Q: The target is a bacterial SRPBCC family protein: MRIEFSEFIPLPAEDVFAYFRTPADWVRLYGFAGHSEDRGAGWYAVPLQRFPFPLVAKNTALELPRLAHWEFRGFWRGCGEVRITERPGGVQLEGYEEITARWLPGLSWLLARLFMEREFRRIWALGCRRLRRQAGEAVA

The starting antibody Fv is: VH: EVQLVQSGAEVKKPGESLRISCKGSGYTFTSDSTTWVRQMPGKGLEWMGRIYLDSSHTNYSPSFQGHVTISADKSISTAYLQWSSLKASDTAMYYCARVDEDVFDILDYWGQGTLVTVSS VL: DIQMTQSPSSLSASVGDRVTITCRASQSISSYLNWYQQKPGKAPKLLIYAASILQSGVPSRFSGSGSGTDFTLTISSLQPEDFATYYCQQNVLAPPKTFGQGTKVEIK

Modelled complex:
């Protein structure tokens, strides 16, 4: 499954990229417990609010403050990337996630795909909401 | 068949060192992690710490940090729990358990336990 | 650290009874909760993970429910082999992955 996103965020590039320096930083965008687990060698386990299966991820490319690429292992497989381009008044945050999961018995492939896609789009929306809130606080 | 086989019971005196072992078989030892759990006589289970075998990274409960050392030898699929100086309060049953890599720290297969008795 | 409190500490019940054990976390753990069974002289056995998912090979009379701070293990019809001590464990990502103090189930 592939999810693409592009959003304008009225924050400096460094402030946005702070959430992508390691997979542990993702939890600050959408983490319900505010914690991640360091598994060593650059791997982190990041909790998902509605799934008992963490995102286990490692950054495989990092170009500060403009690009992070990561891969997943464990229950979730695939990769993702964010790219930050400076624009007047903020940044354009673009990226994608290509994610598959271990198939659960008894679920149709189509229904499982739609459920997973909806959930990962929801997670992205939560992250964008957090970033926009941060931008509003900086103005105040 | 997944199995974890622990070293035999130990009787020690306070101040002595000890290393107990947990040998895994029937799975890829280095793709999972191994957790140690203490059970004092007549008491409940206590999470002590865990080692991720592919990275050798360890996490400890604050109650055991600096008191025990968790390590592994990947070549023989064996994890270790070690004390440099035992105390009488270390008298307990010690279990190792395998952690399923797909879920956070579920202990799906357990060793038989190693009883450690520390008395003067 | 997240404290896990089980109740009751022990109970007595008859074969065929519905048994309910509760577990409370000192802060929200979402659904990151496991249940284990331990019989005397034996290692613990995983029954339920993620609050409600039965481990393979666990009888369907066992069920788990709850989210956030309050969780329940239910045995719908107690069997003679269910005499044991039951432990909950939170496994939210930050160590330690604390256990509850246990609930001993005895047959009358």
């Amino acid at each position: 499954m592939r999810i693409e996103f592009s959003e304008f965020i009225p924050l400096p590039a460094e402030d946005v990229f702070a959430y992508f320096r390691t997979p542990a930083d993702w939890v600050r965008l959408y983490g319900f417990a505010g914690h991640s687990e360091d598994r060593g060698a650059g791997w982190y386990a990041v909790p998902l609010q509605r799934f008992p299966f963490p995102l286990v991820a490692k950054n495989t490319a990092l170009e500060l403050p403009r690009l992070a690429h990561w891969e997943f292992r464990g229950f979730w497989r695939g990769c993702g990337e964010v790219r930050i381009t400076e624009r007047p008044g903020g940044v354009q945050l673009e990226g994608y996630e290509e994610i598959t999961a271990r198939w659960l018995p008894g679920l149709s492939w189509l229904l499982a795909r739609l459920f997973m896609e909806r959930e990962f789009r929801r997670i992205w929306a939560l992250g964008c909401r957090r970033l926009r809130r941060q931008a509003g606080e900086a103005v105040a | 068949e997944v199995q974890l086989v622990q070293s035999g019971a130990e009787v020690k005196k306070p101040g002595e060192s000890l290393r107990i072992s947990c040998k895994g078989s029937g799975y890829t030892f280095t793709s999972d992690s191994t957790t140690w759990v203490r059970q004092m006589p007549g008491k409940g289970l206590e999470w002590m710490g865990r080692i991720y075998l592919d990275s050798s990274h360890t996490n400890y409960s604050p109650s055991f940090q600096g008191h025990v050392t968790i390590s592994a030898d990947k070549s023989i699929s064996t994890a270790y729990l070690q004390w440099s100086s035992l105390k009488a309060s270390d008298t307990a049953m010690y279990y190792c358990a395998r952690v399923d890599e797909d879920v956070f720290d579920i202990l799906d297969y357990w060793g038989q336990g190693t009883l450690v008795t520390v008395s003067s | 650290d997240i404290q896990m409190t089980q109740s009751p500490s022990s109970l007595s019940a008859s074969v065929g009874d519905r048994v309910t054990i509760t577990c409370r976390a000192s802060q929200s753990i979402s659904s990151y909760l496991n249940w284990y069974q331990q019989k005397p002289g034996k290692a613990p056995k995983l029954l339920i993970y993620a609050a409600s998912i039965l481990q393979s090979g666990v009888p369907s009379r066992f069920s788990g429910s709850g989210s956030g701070t309050d969780f329940t293990l239910t045995i719908s019809s107690l069997q003679p082999e269910d005499f044991a001590t039951y432990y909950c464990q939170q496994n939210v990502l930050a160590p330690p992955k604390t256990f509850g103090q246990g609930t001993k189930v005895e047959i009358k």

A: All structures and outcomes here are computed rather than measured, with effects on binding inferred from models of the complex.

Q: With each chain numbered sequentially, the first mutant is heavy D54E/H57A. D54 forms a salt bridge with target R73, while H57 lies along target D38, R39 and G40, hydrogen-bonding to the D38 backbone. What happens?

A: The pair is predicted to diminish binding, so the starting design remains the baseline. No reliable pose emerges. Alanine cannot replace histidine's hydrogen bond, but either substitution could be responsible.

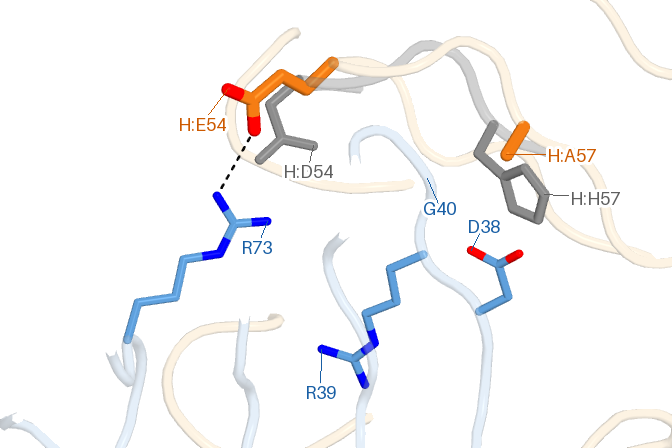
Heavy D54E/H57A near target D38, R39 and R73, with old side chains gray, new ones orange and target residues blue. Here and below, any dashes link polar atoms that lie close in one sampled model; some don't hold up in repeat predictions, and the text doesn't count them.

Q: What about heavy Y52L/F104D with light L93F? Y52 hydrogen-bonds to target E37 and R39, F104 touches target A45 and P54, and L93 meets target S36, E37 and A45 through P47.

A: The predicted effect is strongly negative. The antibody cannot be placed with confidence, but putting aspartate against a nonpolar patch is one plausible cost.

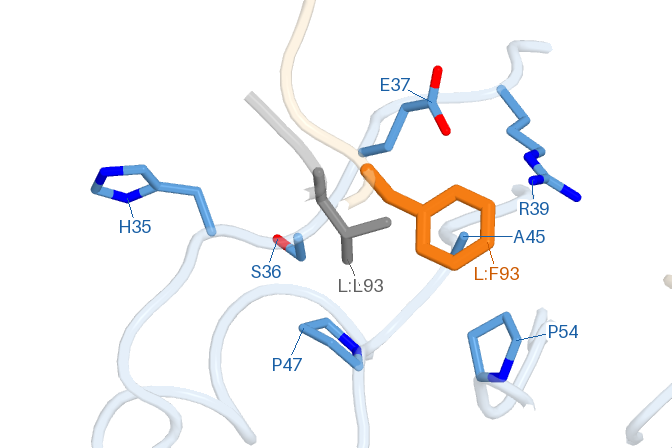
Light L93F among target S36, E37, A45 and P47.

Q: Light Y32 rests against target F32, P47 and P52 and hydrogen-bonds to the target backbone at L48 and F51. How does Y32I fare?

A: It is expected to reduce affinity. The new contacts are uncertain, though isoleucine probably suffers from lacking both the ring and the hydroxyl.

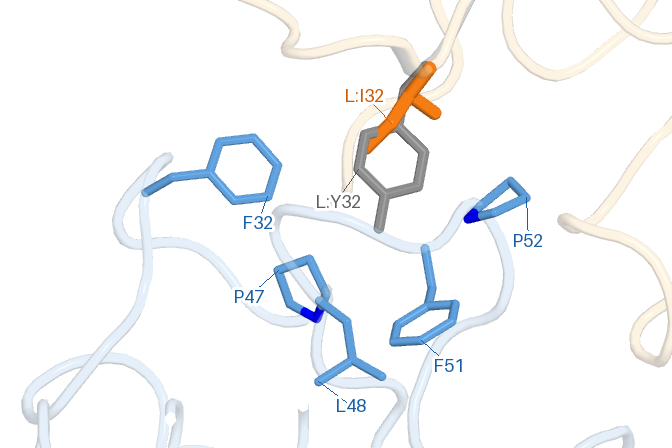
Light Y32I, laid onto the earlier design's pose, beside target F32, P47, L48, F51 and P52.

Q: And heavy R50Y/S55K? R50 forms a salt bridge with target E37, while S55 touches target G40 and hydrogen-bonds to the target R39 backbone.

A: Predicted binding diminishes. Losing the charge pair may matter, but without a dependable pose or separate mutants, the cause stays open.

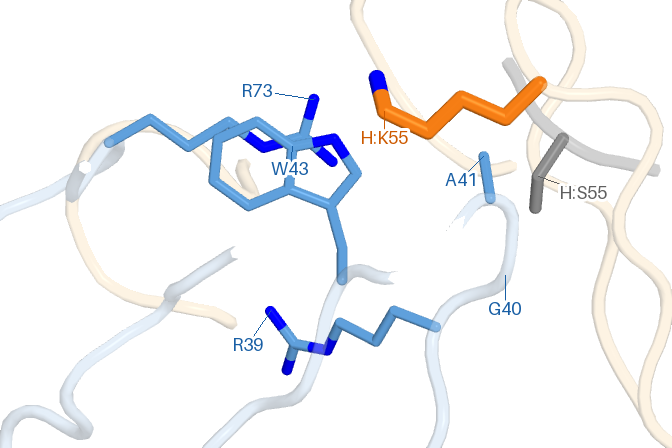
Heavy S55K near target R39, G40, A41 and W43.

Q: Next is heavy D102T with light Y32F/V92I. D102 pairs with target R102, Y32 holds the target's P47 to P52 loop, and V92 has no steady partner.

A: Affinity is expected to fall sharply, and the pose is unresolved. Removing an acid and the tyrosine hydroxyl together may cost polar contacts on both chains.

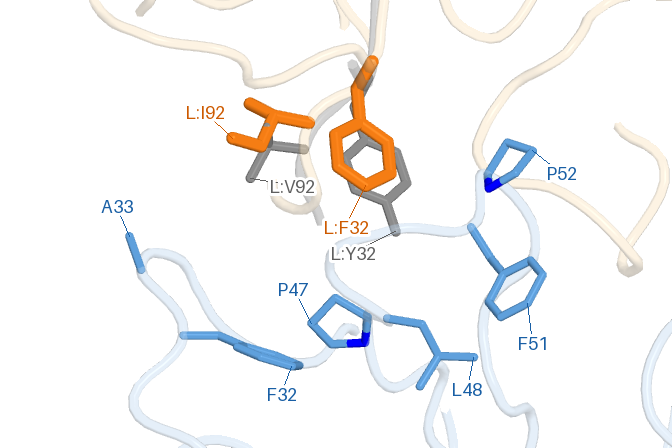
Light Y32F/V92I near target F32, P47, L48 and F51.

Q: What if those same D102 and Y32 contacts are altered by heavy E101N/D102L with light Y32R? E101 only grazes target R39.

A: This mutant is predicted to diminish binding greatly. It has no trustworthy pose, but losing two acids and adding arginine probably suits this arginine-rich surface poorly.

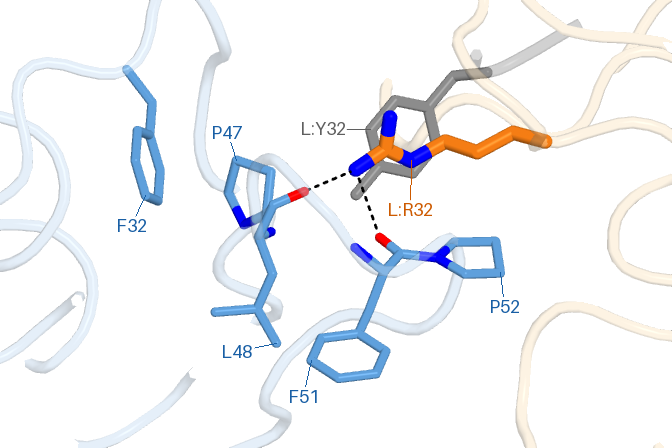
Light Y32R beside target F32, P47, F51 and P52.

Q: What does light L93P do? The leucine contacts target S36, E37, A45, V46 and P47.

A: It is predicted to boost binding greatly and becomes the baseline. Proline nestles against target A45, P47 and P54, and its backbone hydrogen-bonds to that of target S36. Heavy N59 gains a hydrogen bond to the target D38 backbone, while heavy Y52 loses its bond to target R39. The compact, rigid ring may hold the light chain's third binding loop in a shape that fits this patch.

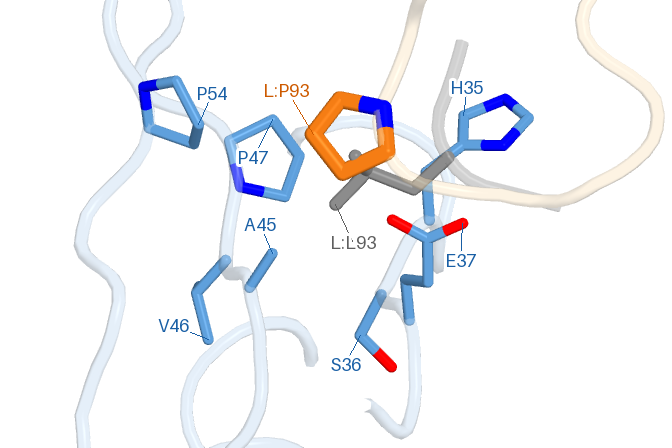
Light L93P among target S36, A45, P47 and P54.

Q: From there, consider heavy Y52F with light Y32F/P93F. Y52 hydrogen-bonds to target E37 and touches R39, Y32 bonds to the target L48 and F51 backbones, and P93 has the contacts just described.

A: The predicted effect is strongly negative, with no convincing pose. Two hydroxyls vanish and a bulky ring replaces proline, and their contributions cannot be separated.

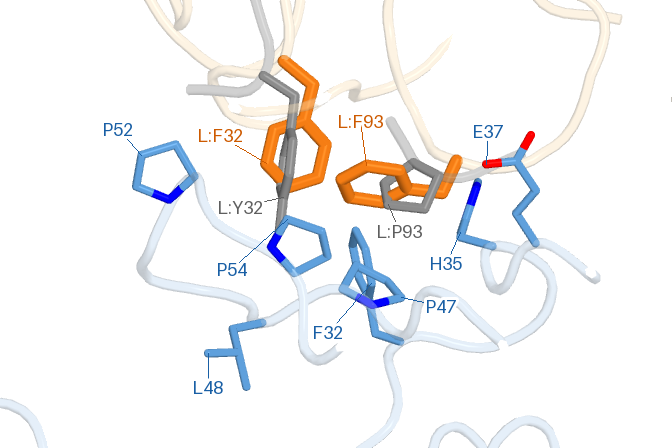
Light Y32F/P93F near target F32, H35, P47 and P54.

Q: Light A94 only brushes target H35, S36 and E37. What comes of A94E?

A: Expected affinity is essentially unchanged, so the baseline keeps alanine. Glutamate lies against target H35 and their backbones hydrogen-bond, but light Q27 loses its own bond to that histidine. The gain and loss may cancel.

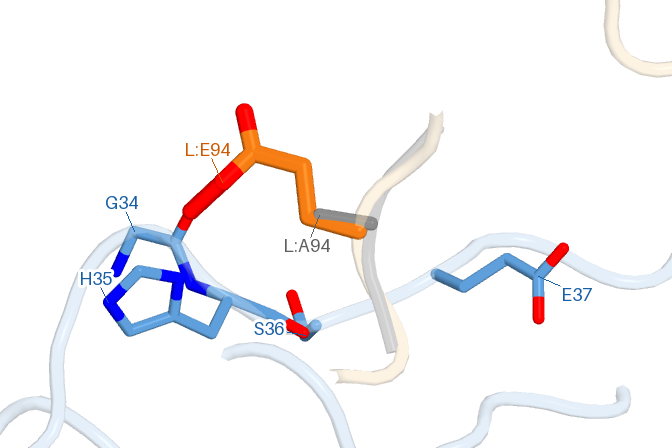
Light A94E beside target G34, H35, S36 and E37.

Q: How about heavy Y52F with light P93I? Y52 meets target E37 and R39, while P93 meets target S36, A45, P47 and P54.

A: Together they are expected to reduce affinity substantially. F52 still touches target R39 but cannot hydrogen-bond to E37. I93 trades proline's partners for target H35. Heavy N59 and light Q27 lose their hydrogen bonds too, and light V92 loses contact with target H35. Replacing proline may unsettle the loop, although neither substitution is isolated.

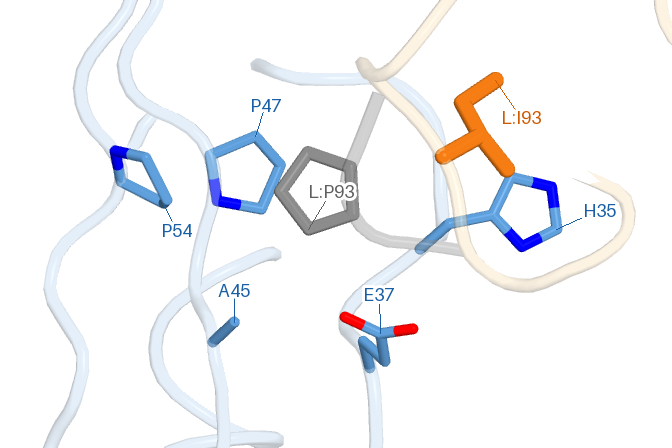
Light P93I near target H35, A45, P47 and P54.

Q: And light Y32A/A94Y? Y32 touches target F32, P47, P52 and P54 besides bonding to the loop backbone, whereas A94 skims target H35 through E37.

A: Predicted binding drops steeply. A32 keeps only target P52, and Y94 leans on target G34 and H35. Light Q27, S30 and A50 lose contacts with target H35, Q49 and P52, respectively, though heavy Y52 regains its bond to target R39. Given the Y32I result, losing light Y32 is the likelier cause.

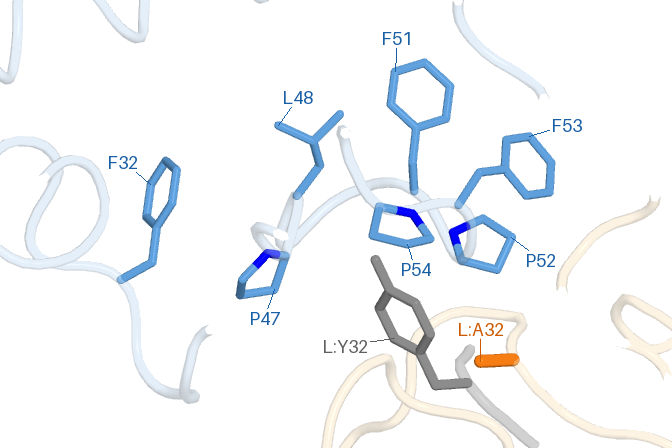
Light Y32A beside target F32, P47, F51 and P52.

Q: What about heavy Y52F/D102E/I106P? Y52 contacts target E37 and R39, D102 forms salt bridges with target R77 and R102, and I106 makes no lasting contact.

A: The predicted effect is roughly neutral, and the baseline stands. E102 keeps both bridges and adds a backbone hydrogen bond with target F75. F52 retains only target R39, and P106 remains unengaged. Small gains at target A41 and F53 may help offset lost bonds, including the one between light P93 and target S36.

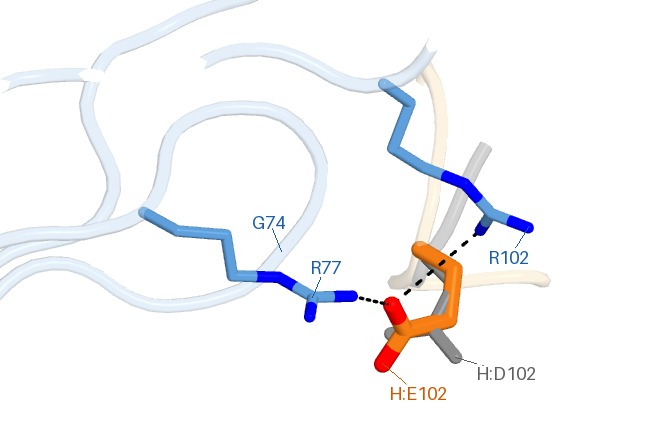
Heavy D102E near target G74, R77 and R102.

Q: Suppose heavy Y52F is paired with light A94E. Again, Y52 hydrogen-bonds to target E37 and touches R39, and A94 hardly reaches target H35 through E37.

A: This combination is expected to enhance affinity and becomes the baseline. F52 rests against target E37 and R39, while E94 contacts target H35 and hydrogen-bonds to its backbone through both main chain and side chain. Light A50 gains target F53, and light P93 loses its bond to target S36. Since A94E alone was neutral, Y52F seems to help in this pairing, perhaps by letting the interface settle differently.

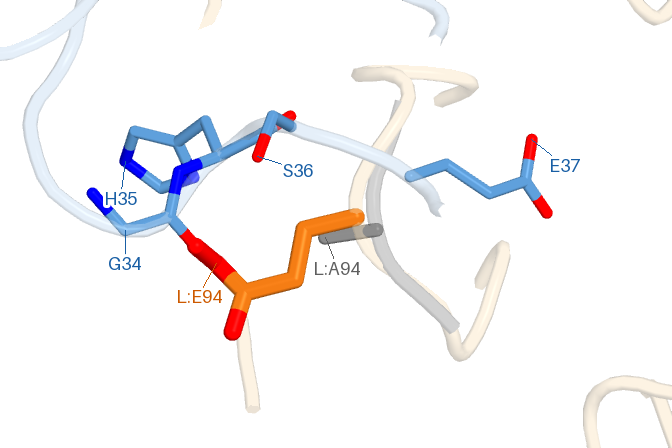
Light A94E with target G34, H35, S36 and E37.

Q: What happens with heavy S55R/V103S/L107M? S55 bonds to the target R39 backbone and touches G40, V103 grazes target F53, and L107 has no stable target contact.

A: They are predicted to boost binding, and all are carried forward. R55 keeps serine's contacts and extends to target A41 and W43, despite nearing the like-charged R73. S103 touches target R102 and shares a backbone hydrogen bond with F75, while M107 stays unengaged. Heavy E101 and D102 gain salt bridges with target R73, as heavy R50 and F52 lose hold of target E37. Broader contact and rearranged charge pairs may explain the gain, but no single substitution can be credited.

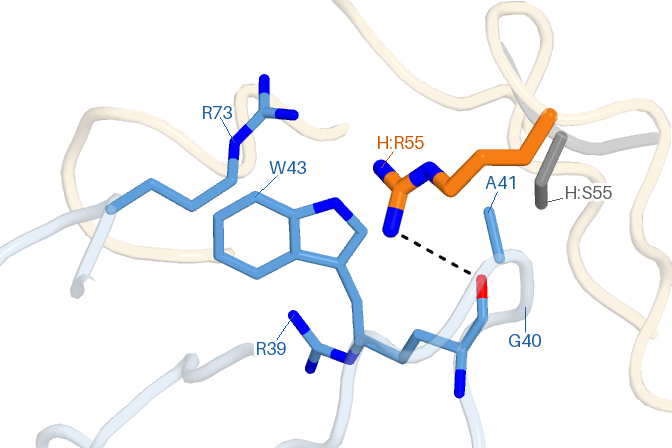
Heavy S55R near target R39, A41, W43 and R73.

Q: Which design is best overall?

A: The one carrying heavy Y52F/S55R/V103S/L107M and light L93P/A94E has a confidently modelled interface and is predicted to bind far better than the start: VH: EVQLVQSGAEVKKPGESLRISCKGSGYTFTSDSTTWVRQMPGKGLEWMGRIFLDRSHTNYSPSFQGHVTISADKSISTAYLQWSSLKASDTAMYYCARVDEDSFDIMDYWGQGTLVTVSS VL: DIQMTQSPSSLSASVGDRVTITCRASQSISSYLNWYQQKPGKAPKLLIYAASILQSGVPSRFSGSGSGTDFTLTISSLQPEDFATYYCQQNVPEPPKTFGQGTKVEIK

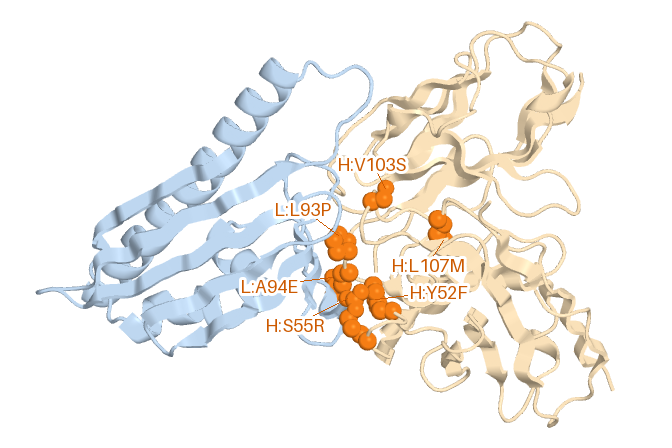
The whole final complex, with the target pale blue, the binder pale orange and side chains that differ from the start as orange spheres.

Q: What does this target want from a binder?

A: On the light chain, the predictions favor proline at 93 against target A45, P47 and P54, and tyrosine at 32, whose ring and hydroxyl suit the target's P47 to P52 loop. Glutamate at light 94, beside target H35, is favored together with phenylalanine at heavy 52, against target R39.

On the heavy chain, where the evidence comes from combined substitutions, they favor acids at 54, 101, 102 and 105 facing the target's arginines, especially R39 and R73. The preferred design also sets arginine at 55 and histidine at 57 along the target strand around G40, serine at 103 by target F75, and phenylalanine at 104 against target F53, F75 and L104.

The predictions argue against replacing light Y32 and, less certainly, against phenylalanine or isoleucine at light 93, an acid at heavy 104, or losing the negative charge at heavy 102.